Reshaping a minibinder for a winged helix-turn-helix protein

The target, a winged helix-turn-helix domain-containing protein from Hyphomicrobiales: MPTTYAFGPFRLDVDGQLLFRHSELLPLGGRAVGLLHLLIQNAGQVVSKDVLIETAWSGLVVEESNLSVQIAALRRSLSVEKGADCWIETLARRGYRYIGPEASKLGSEPVHTPPLIMPKKPSIAVLPFDNLSDDPQQEYVARASSKTSL

The starting design, an 81-residue minibinder: MNKKEKKEKEEKEEEEAVEELEKKLDSLFKNYPNASEEELIKYFFYILYYYAEDNDVVISDNIIKRALKKVKKYLKERSKQ

In the starting model, the binder's first two helices lie against target strands and loops running from Asp13 to Arg31. Its second and third helices also meet a stretch near the target's C-terminus, including Phe129, Leu132 and Tyr140. Every structure and outcome here comes from computer prediction, with nothing measured in a lab. Substitutions are always in the binder, and each design is compared with the current lead, initially the starting design.

We begin with leucine 68 to arginine, in the third helix, where the leucine rests against the target's Phe129 and Leu132. The design ranks far lower, and no reliable pose emerges. A charge probably sits poorly against those hydrophobic side chains in this arrangement.

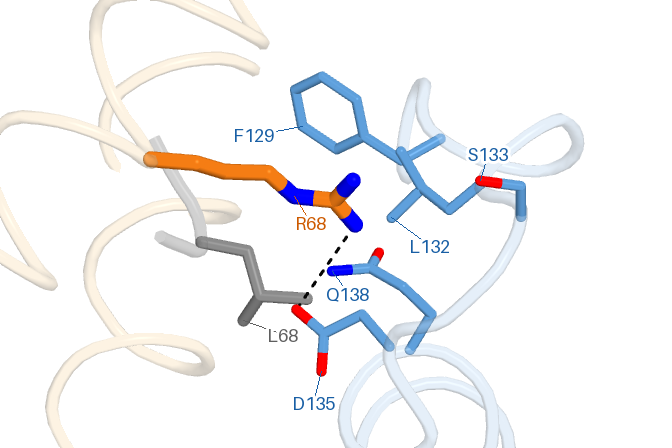
Leucine 68 to arginine near the target's Phe129 and Leu132, with the old side chain gray, the new one orange and target residues blue. These views use one predicted model apiece and draw its polar contacts as dashes; a bond that most other predictions lack is treated as absent in the text.

Next come isoleucine 47 to aspartate and tyrosine 50 to arginine, both in the second helix. The isoleucine touches the target's Leu18 and Leu25, while the tyrosine lies along target residues Pro27 to Gly29 and hydrogen bonds to the Pro27 backbone. The pair is predicted to impair binding severely, leaving the binder's placement uncertain. Either charge could spoil this largely nonpolar contact.

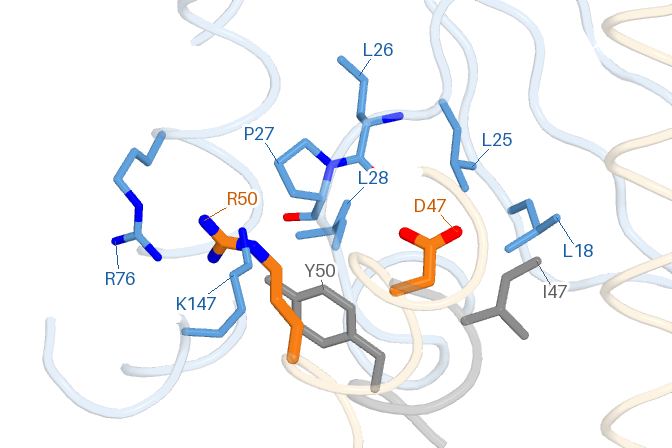
Isoleucine 47 to aspartate and tyrosine 50 to arginine, laid onto the earlier pose near the target's Leu18, Leu25 and Pro27.

Serine 36 to methionine changes a loop residue with no lasting target contact, and its partner, leucine 75 to glutamate, changes one that touches the target's Phe129. Affinity is expected to drop sharply, and no convincing complex forms in the model. Glutamate is a poor match for an aromatic face, though the methionine may also contribute.

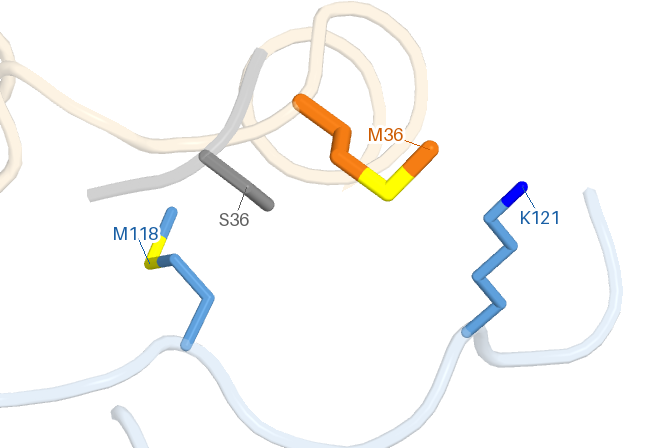
Serine 36 to methionine near the target's Met118 and Lys121.

Leucine 68 to methionine revisits the contact with the target's Phe129 and Leu132. This design ranks about level with the current lead, which stays. The binder shifts, Met68 finds no consistent partner, and binder Phe45 leaves the target's Glu139, Tyr140 and Arg143. These contacts seem dispensable, suggesting that arginine's earlier cost went beyond losing the leucine.

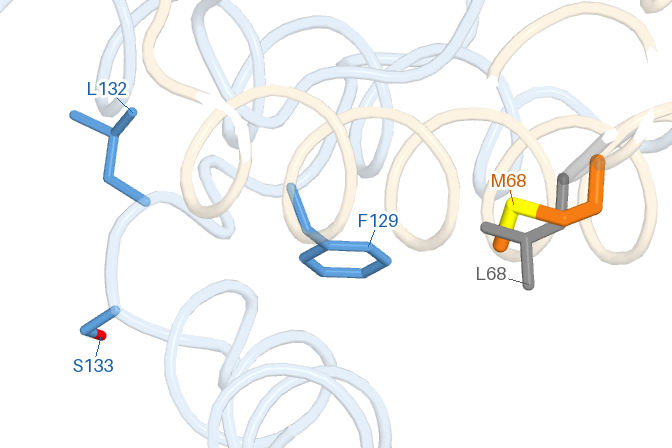
Leucine 68 to methionine beside the target's Phe129, Leu132 and Ser133.

Another design combines lysine 23 to arginine with proline 33 to threonine. The first-helix lysine grazes the target's Asp15 and Gly16, and the loop proline touches its His112. Predicted binding weakens greatly. Arg23 still only grazes, Thr33 holds no contact, and the pose moves, again detaching binder Phe45 from the same residues. Losing proline's rigidity might unsettle the loop, but the contacts leave the cause unclear.

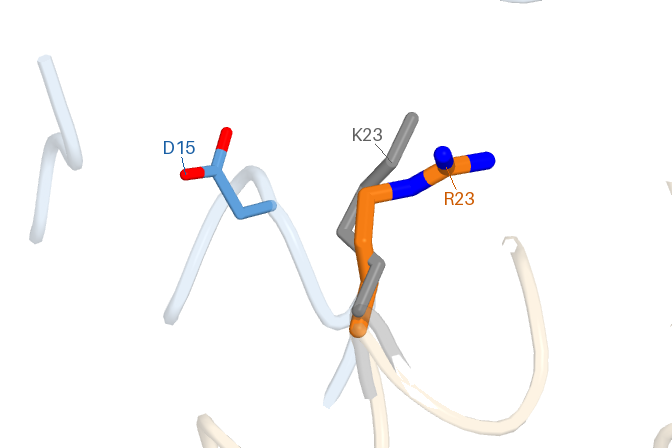
Lysine 23 to arginine beside the target's Asp15.

Asparagine 34 to glutamate comes with isoleucine 41 to tyrosine. The loop asparagine brushes the target's His112, Pro115 and Leu116, and the second-helix isoleucine sits against its Pro128, Phe129 and Leu132. Together they are predicted to improve binding, and both carry forward. In a shifted pose, Glu34 hydrogen bonds to the target's Ser23 and binder Asn31 to its Arg11, while Tyr41 has no regular partner and binder Phe45 loses the same contacts. The binder appears to rely more on the target's N-terminal region, though neither substitution can be credited alone.

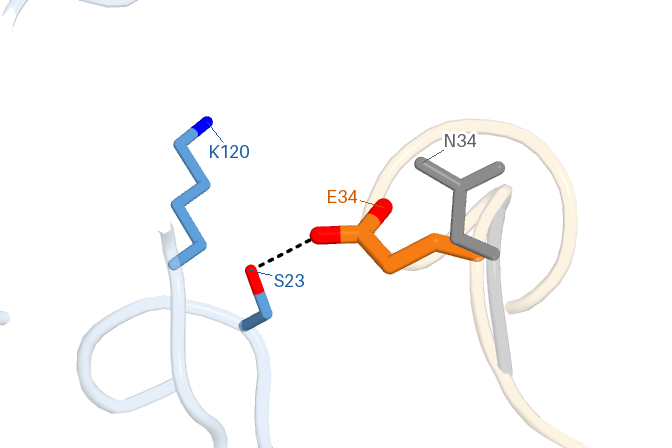
Asparagine 34 to glutamate near the target's Ser23 and Lys120, with the old binder laid onto the new pose.

Glutamate 39 to valine and glutamate 53 to aspartate alter second-helix residues that make no persistent target contact. The result ranks far below the current lead and lacks a trustworthy pose. Contacts do not explain this, but both replacements favor helices less than glutamate does, so the binder's own fold may suffer.

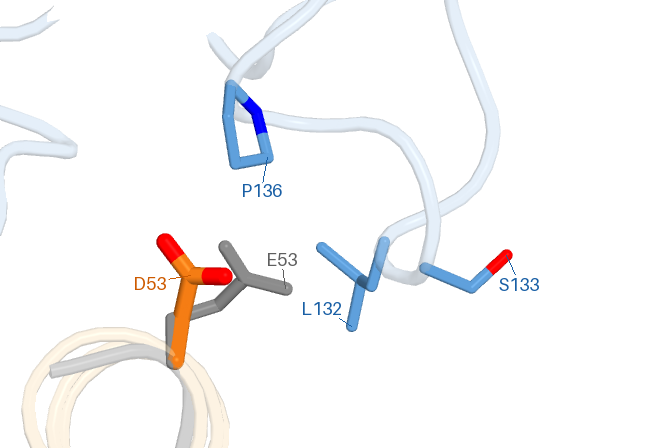
Glutamate 53 to aspartate, laid onto the earlier pose near the target's Leu132, Ser133 and Pro136.

Tyrosine 46 to methionine replaces a second-helix ring that leans on the target's Pro27. It is expected to enhance affinity, and this design becomes the current lead. After a shift in pose, Met46 reaches the target's Leu25 as well as Pro27. A flexible hydrophobic chain probably follows this loop's surface better than a rigid ring.

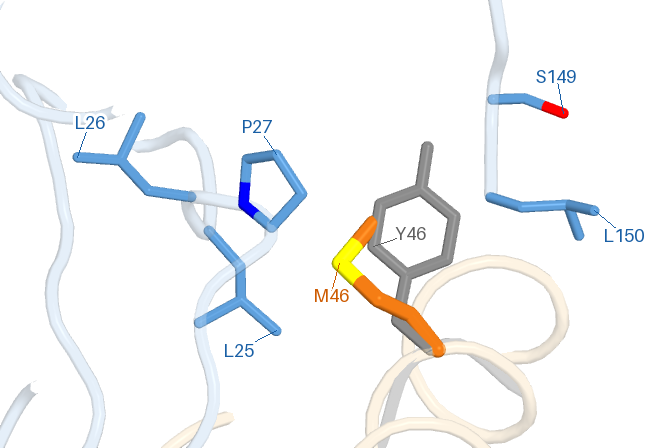
Tyrosine 46 to methionine near the target's Leu25, Leu26 and Pro27, with the old binder laid onto the new pose.

In the first helix, lysine 24 to arginine changes a residue that lies against the target's Gly16 and hydrogen bonds to its backbone. The substitution is predicted to weaken binding substantially. Arg24 bonds to the target's Gln17 instead, and binder Asp54 loses a hydrogen bond to the target's Arg31 backbone. The charge is unchanged, so the bulkier tip may fit less well in this design.

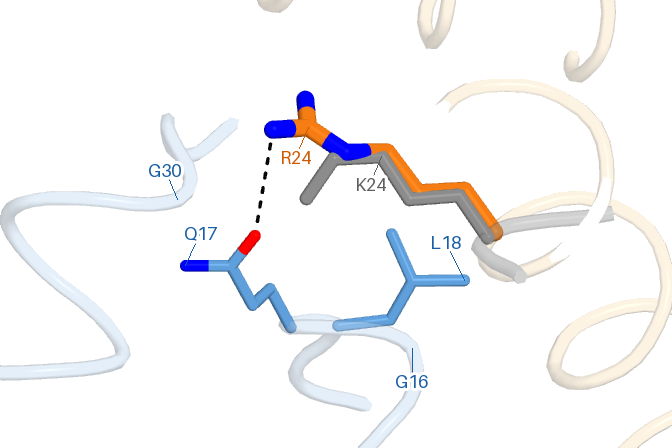
Lysine 24 to arginine among the target's Gly16, Gln17 and Leu18.

Tyrosine 32 to arginine and glutamate 34 to proline both fall in the loop after the first helix. The tyrosine touches the target's Ser23, which the glutamate now only skims. This design ranks much lower, with no dependable placement. Proline may distort the loop, or arginine may be too polar for its position.

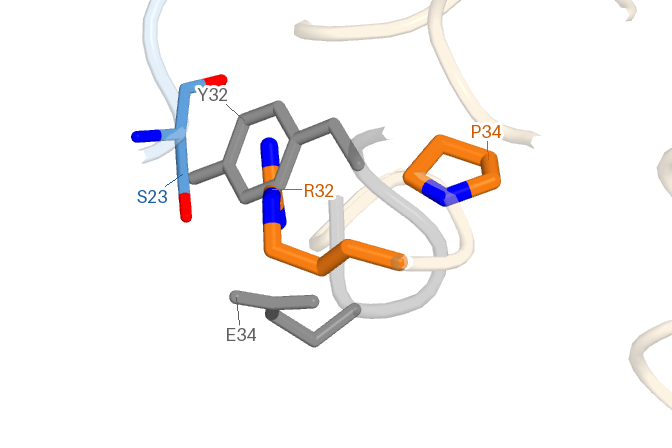
Tyrosine 32 to arginine and glutamate 34 to proline, laid onto the earlier pose near the target's Ser23.

Lysine 24 to threonine is paired with tyrosine 32 to asparagine, changing the residues that meet the target's Gly16 and Ser23. A steep reduction in affinity is expected, and the model settles on no clear pose. Threonine is probably too short for lysine's backbone bond, and asparagine offers little nonpolar surface, so either could be responsible.

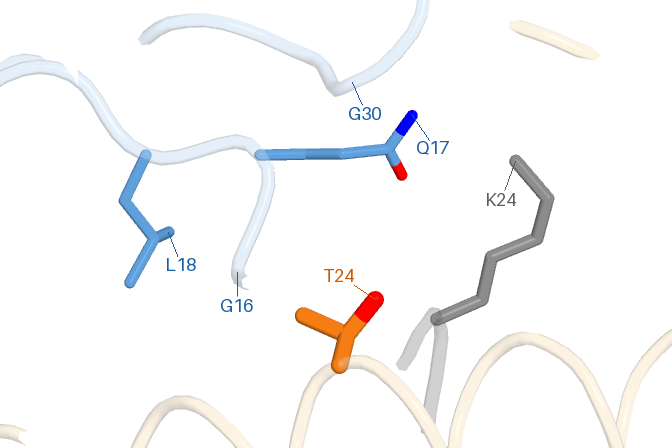
Lysine 24 to threonine near the target's Gly16, Gln17 and Leu18.

Lysine 30 to leucine changes a first-helix residue that forms a salt bridge with the target's Asp13. Predicted binding is essentially unchanged, so the current lead keeps its lysine. The pose adjusts, with Leu30 against the target's Pro2 and binder Tyr43 reaching its Glu24. The new packing may offset the lost charge pair.

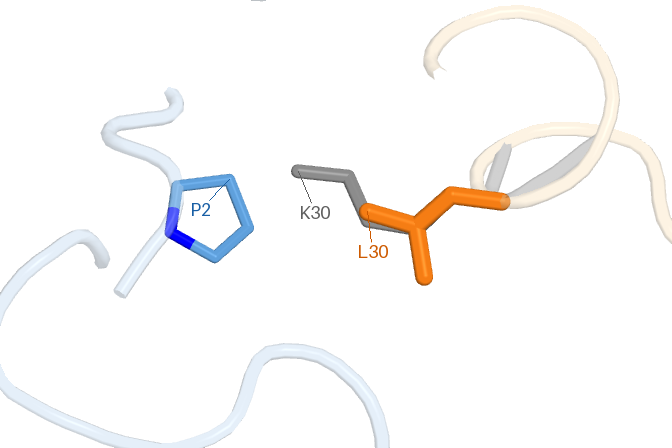
Lysine 30 to leucine beside the target's Pro2, with the old binder laid onto the new pose.

Lysine 24 to arginine returns alongside asparagine 31 to phenylalanine. The lysine bonds to the target's Gly16, while the asparagine, also in the first helix, bonds to its Arg11 and touches Phe20. The combination is predicted to impair binding heavily. In a moved pose, Arg24 touches the target's Gly16 and Leu18, and Phe31 covers its Thr4, Arg11, Asp13 and Phe20, but both hydrogen bonds are gone. Arginine alone was already costly, so the phenylalanine's share is unknown.

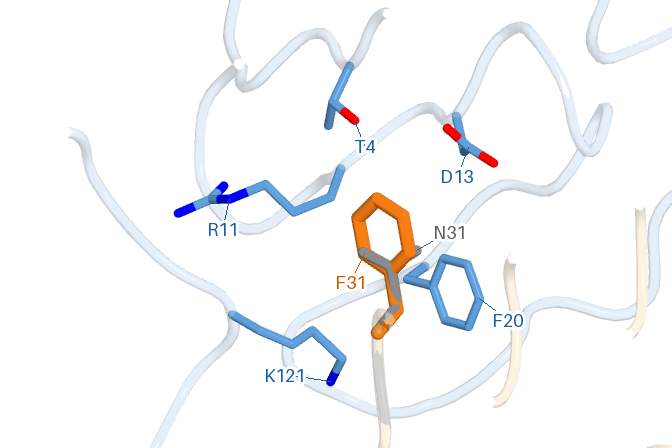
Asparagine 31 to phenylalanine near the target's Thr4, Arg11, Asp13 and Phe20, with the old binder laid onto the new pose.

Tyrosine 32 to leucine is tried with leucine 68 to arginine. The tyrosine touches the target's Ser23, and the leucine by now has no stable target contact. The design ranks higher and takes over as the current lead with both substitutions. As the pose shifts, Leu32 nestles against the target's Phe20, Ser23 and Glu24. Binder Leu28 and Tyr43 gain the target's Leu25 and Glu24 respectively, while binder Ser27 leaves its Leu18. Leucine's fit is a plausible cause, though it was never tested alone. Arg68 stays clear of the target, which may be why it is now tolerated.

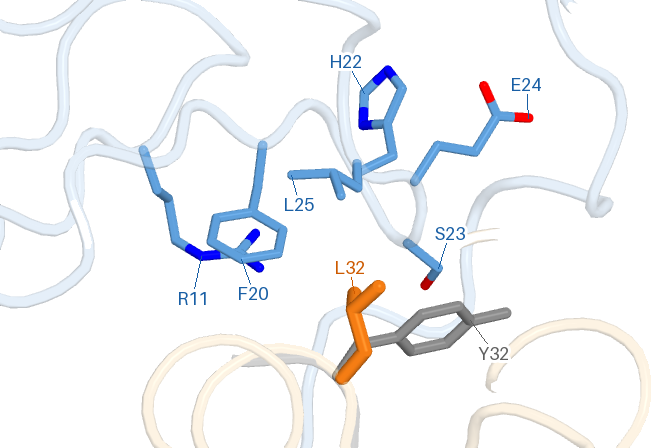
Tyrosine 32 to leucine near the target's Phe20, Ser23 and Glu24, with the old binder laid onto the new pose.

Tyrosine 41 to lysine and isoleucine 64 to histidine affect second- and third-helix residues that make no sustained contact with the target. The ranking hardly moves, and neither is kept. The pose shifts, but both new side chains remain unengaged, consistent with this face having left the interface.

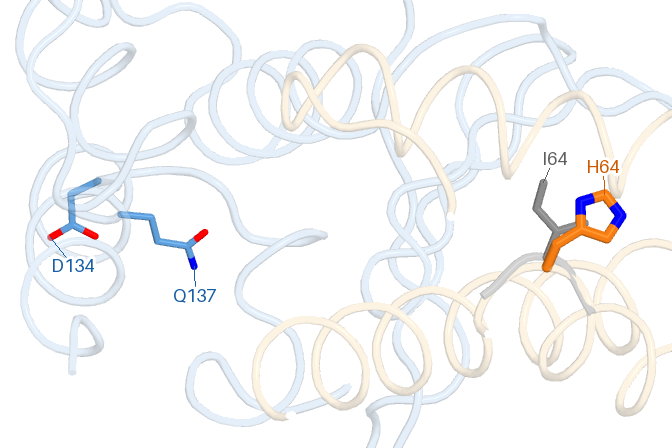
Isoleucine 64 to histidine near the target's Asp134 and Gln137.

Lysine 24 to arginine is now joined by asparagine 31 to methionine. The lysine still bonds to the target's Gly16, and the asparagine bonds to its Arg11 and Asp13 and touches Phe20. Affinity is expected to stay about the same, and the current lead stands. Arg24 touches the target's Gly16 and bonds to Gln17, Met31 spreads over its Thr4, Arg11, Asp13, Phe20 and Val111, and binder Leu28 loses the target's Leu25. The methionine may compensate for the arginine, or the updated lead may simply accommodate arginine better.

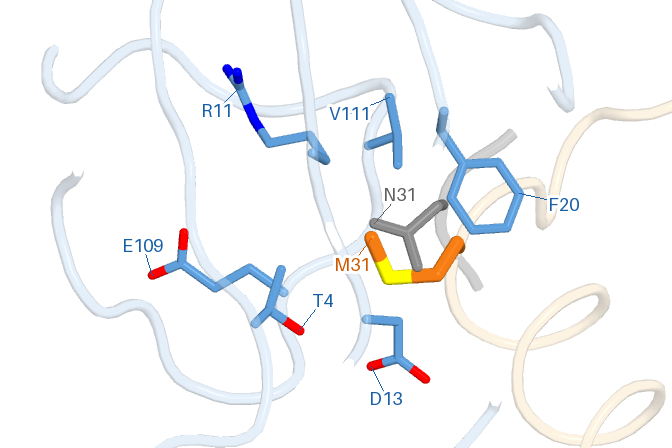
Asparagine 31 to methionine among the target's Thr4, Arg11, Asp13, Phe20 and Val111.

The best design overall carries tyrosine 32 to leucine, asparagine 34 to glutamate, isoleucine 41 to tyrosine, tyrosine 46 to methionine and leucine 68 to arginine. It ranks far above the start, with a confidently predicted interface.

Its sequence is: MNKKEKKEKEEKEEEEAVEELEKKLDSLFKNLPEASEEELYKYFFMILYYYAEDNDVVISDNIIKRARKKVKKYLKERSKQ

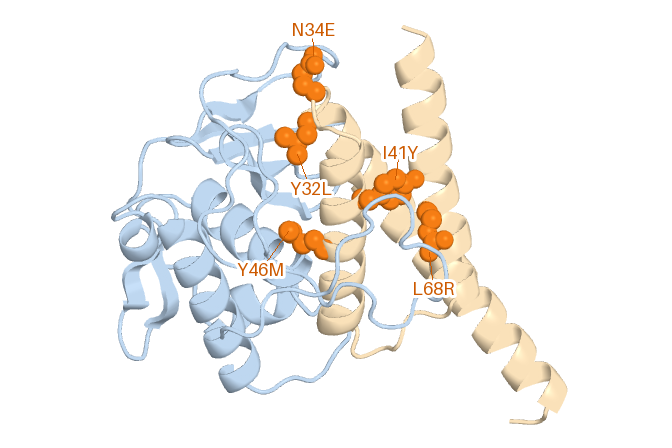
The final complex, with the target pale blue, the binder pale orange and side chains that differ from the start as orange spheres.

The predictions favor a binder that concentrates on the target's stretch from Arg11 to Arg31. Hydrophobic side chains carry the center: binder Leu28, Tyr43, Met46 and Ile47 gather around the target's Leu25, and binder Leu32 meets its Phe20. Methionine is preferred to tyrosine at position 46. Binder Tyr50 supplies both a ring and a hydrogen bond at the target's Pro27 loop.

Polar groups line the edges. Binder Lys24 bonds to the target's Gly16 backbone, binder Ser27 and Asn31 to its Asp13, and binder Asp54 to the backbone of its Gly30 and Arg31. Lysine is the safest choice at position 24, whereas the salt bridge from position 30 looks replaceable, and positions 41, 64 and 68 appear permissive once away from the target. On the evidence of paired substitutions, the predictions argue against charges at positions 47 and 50, polar residues at 32, moving proline into or out of the first loop, and weaker helix formers in the second helix.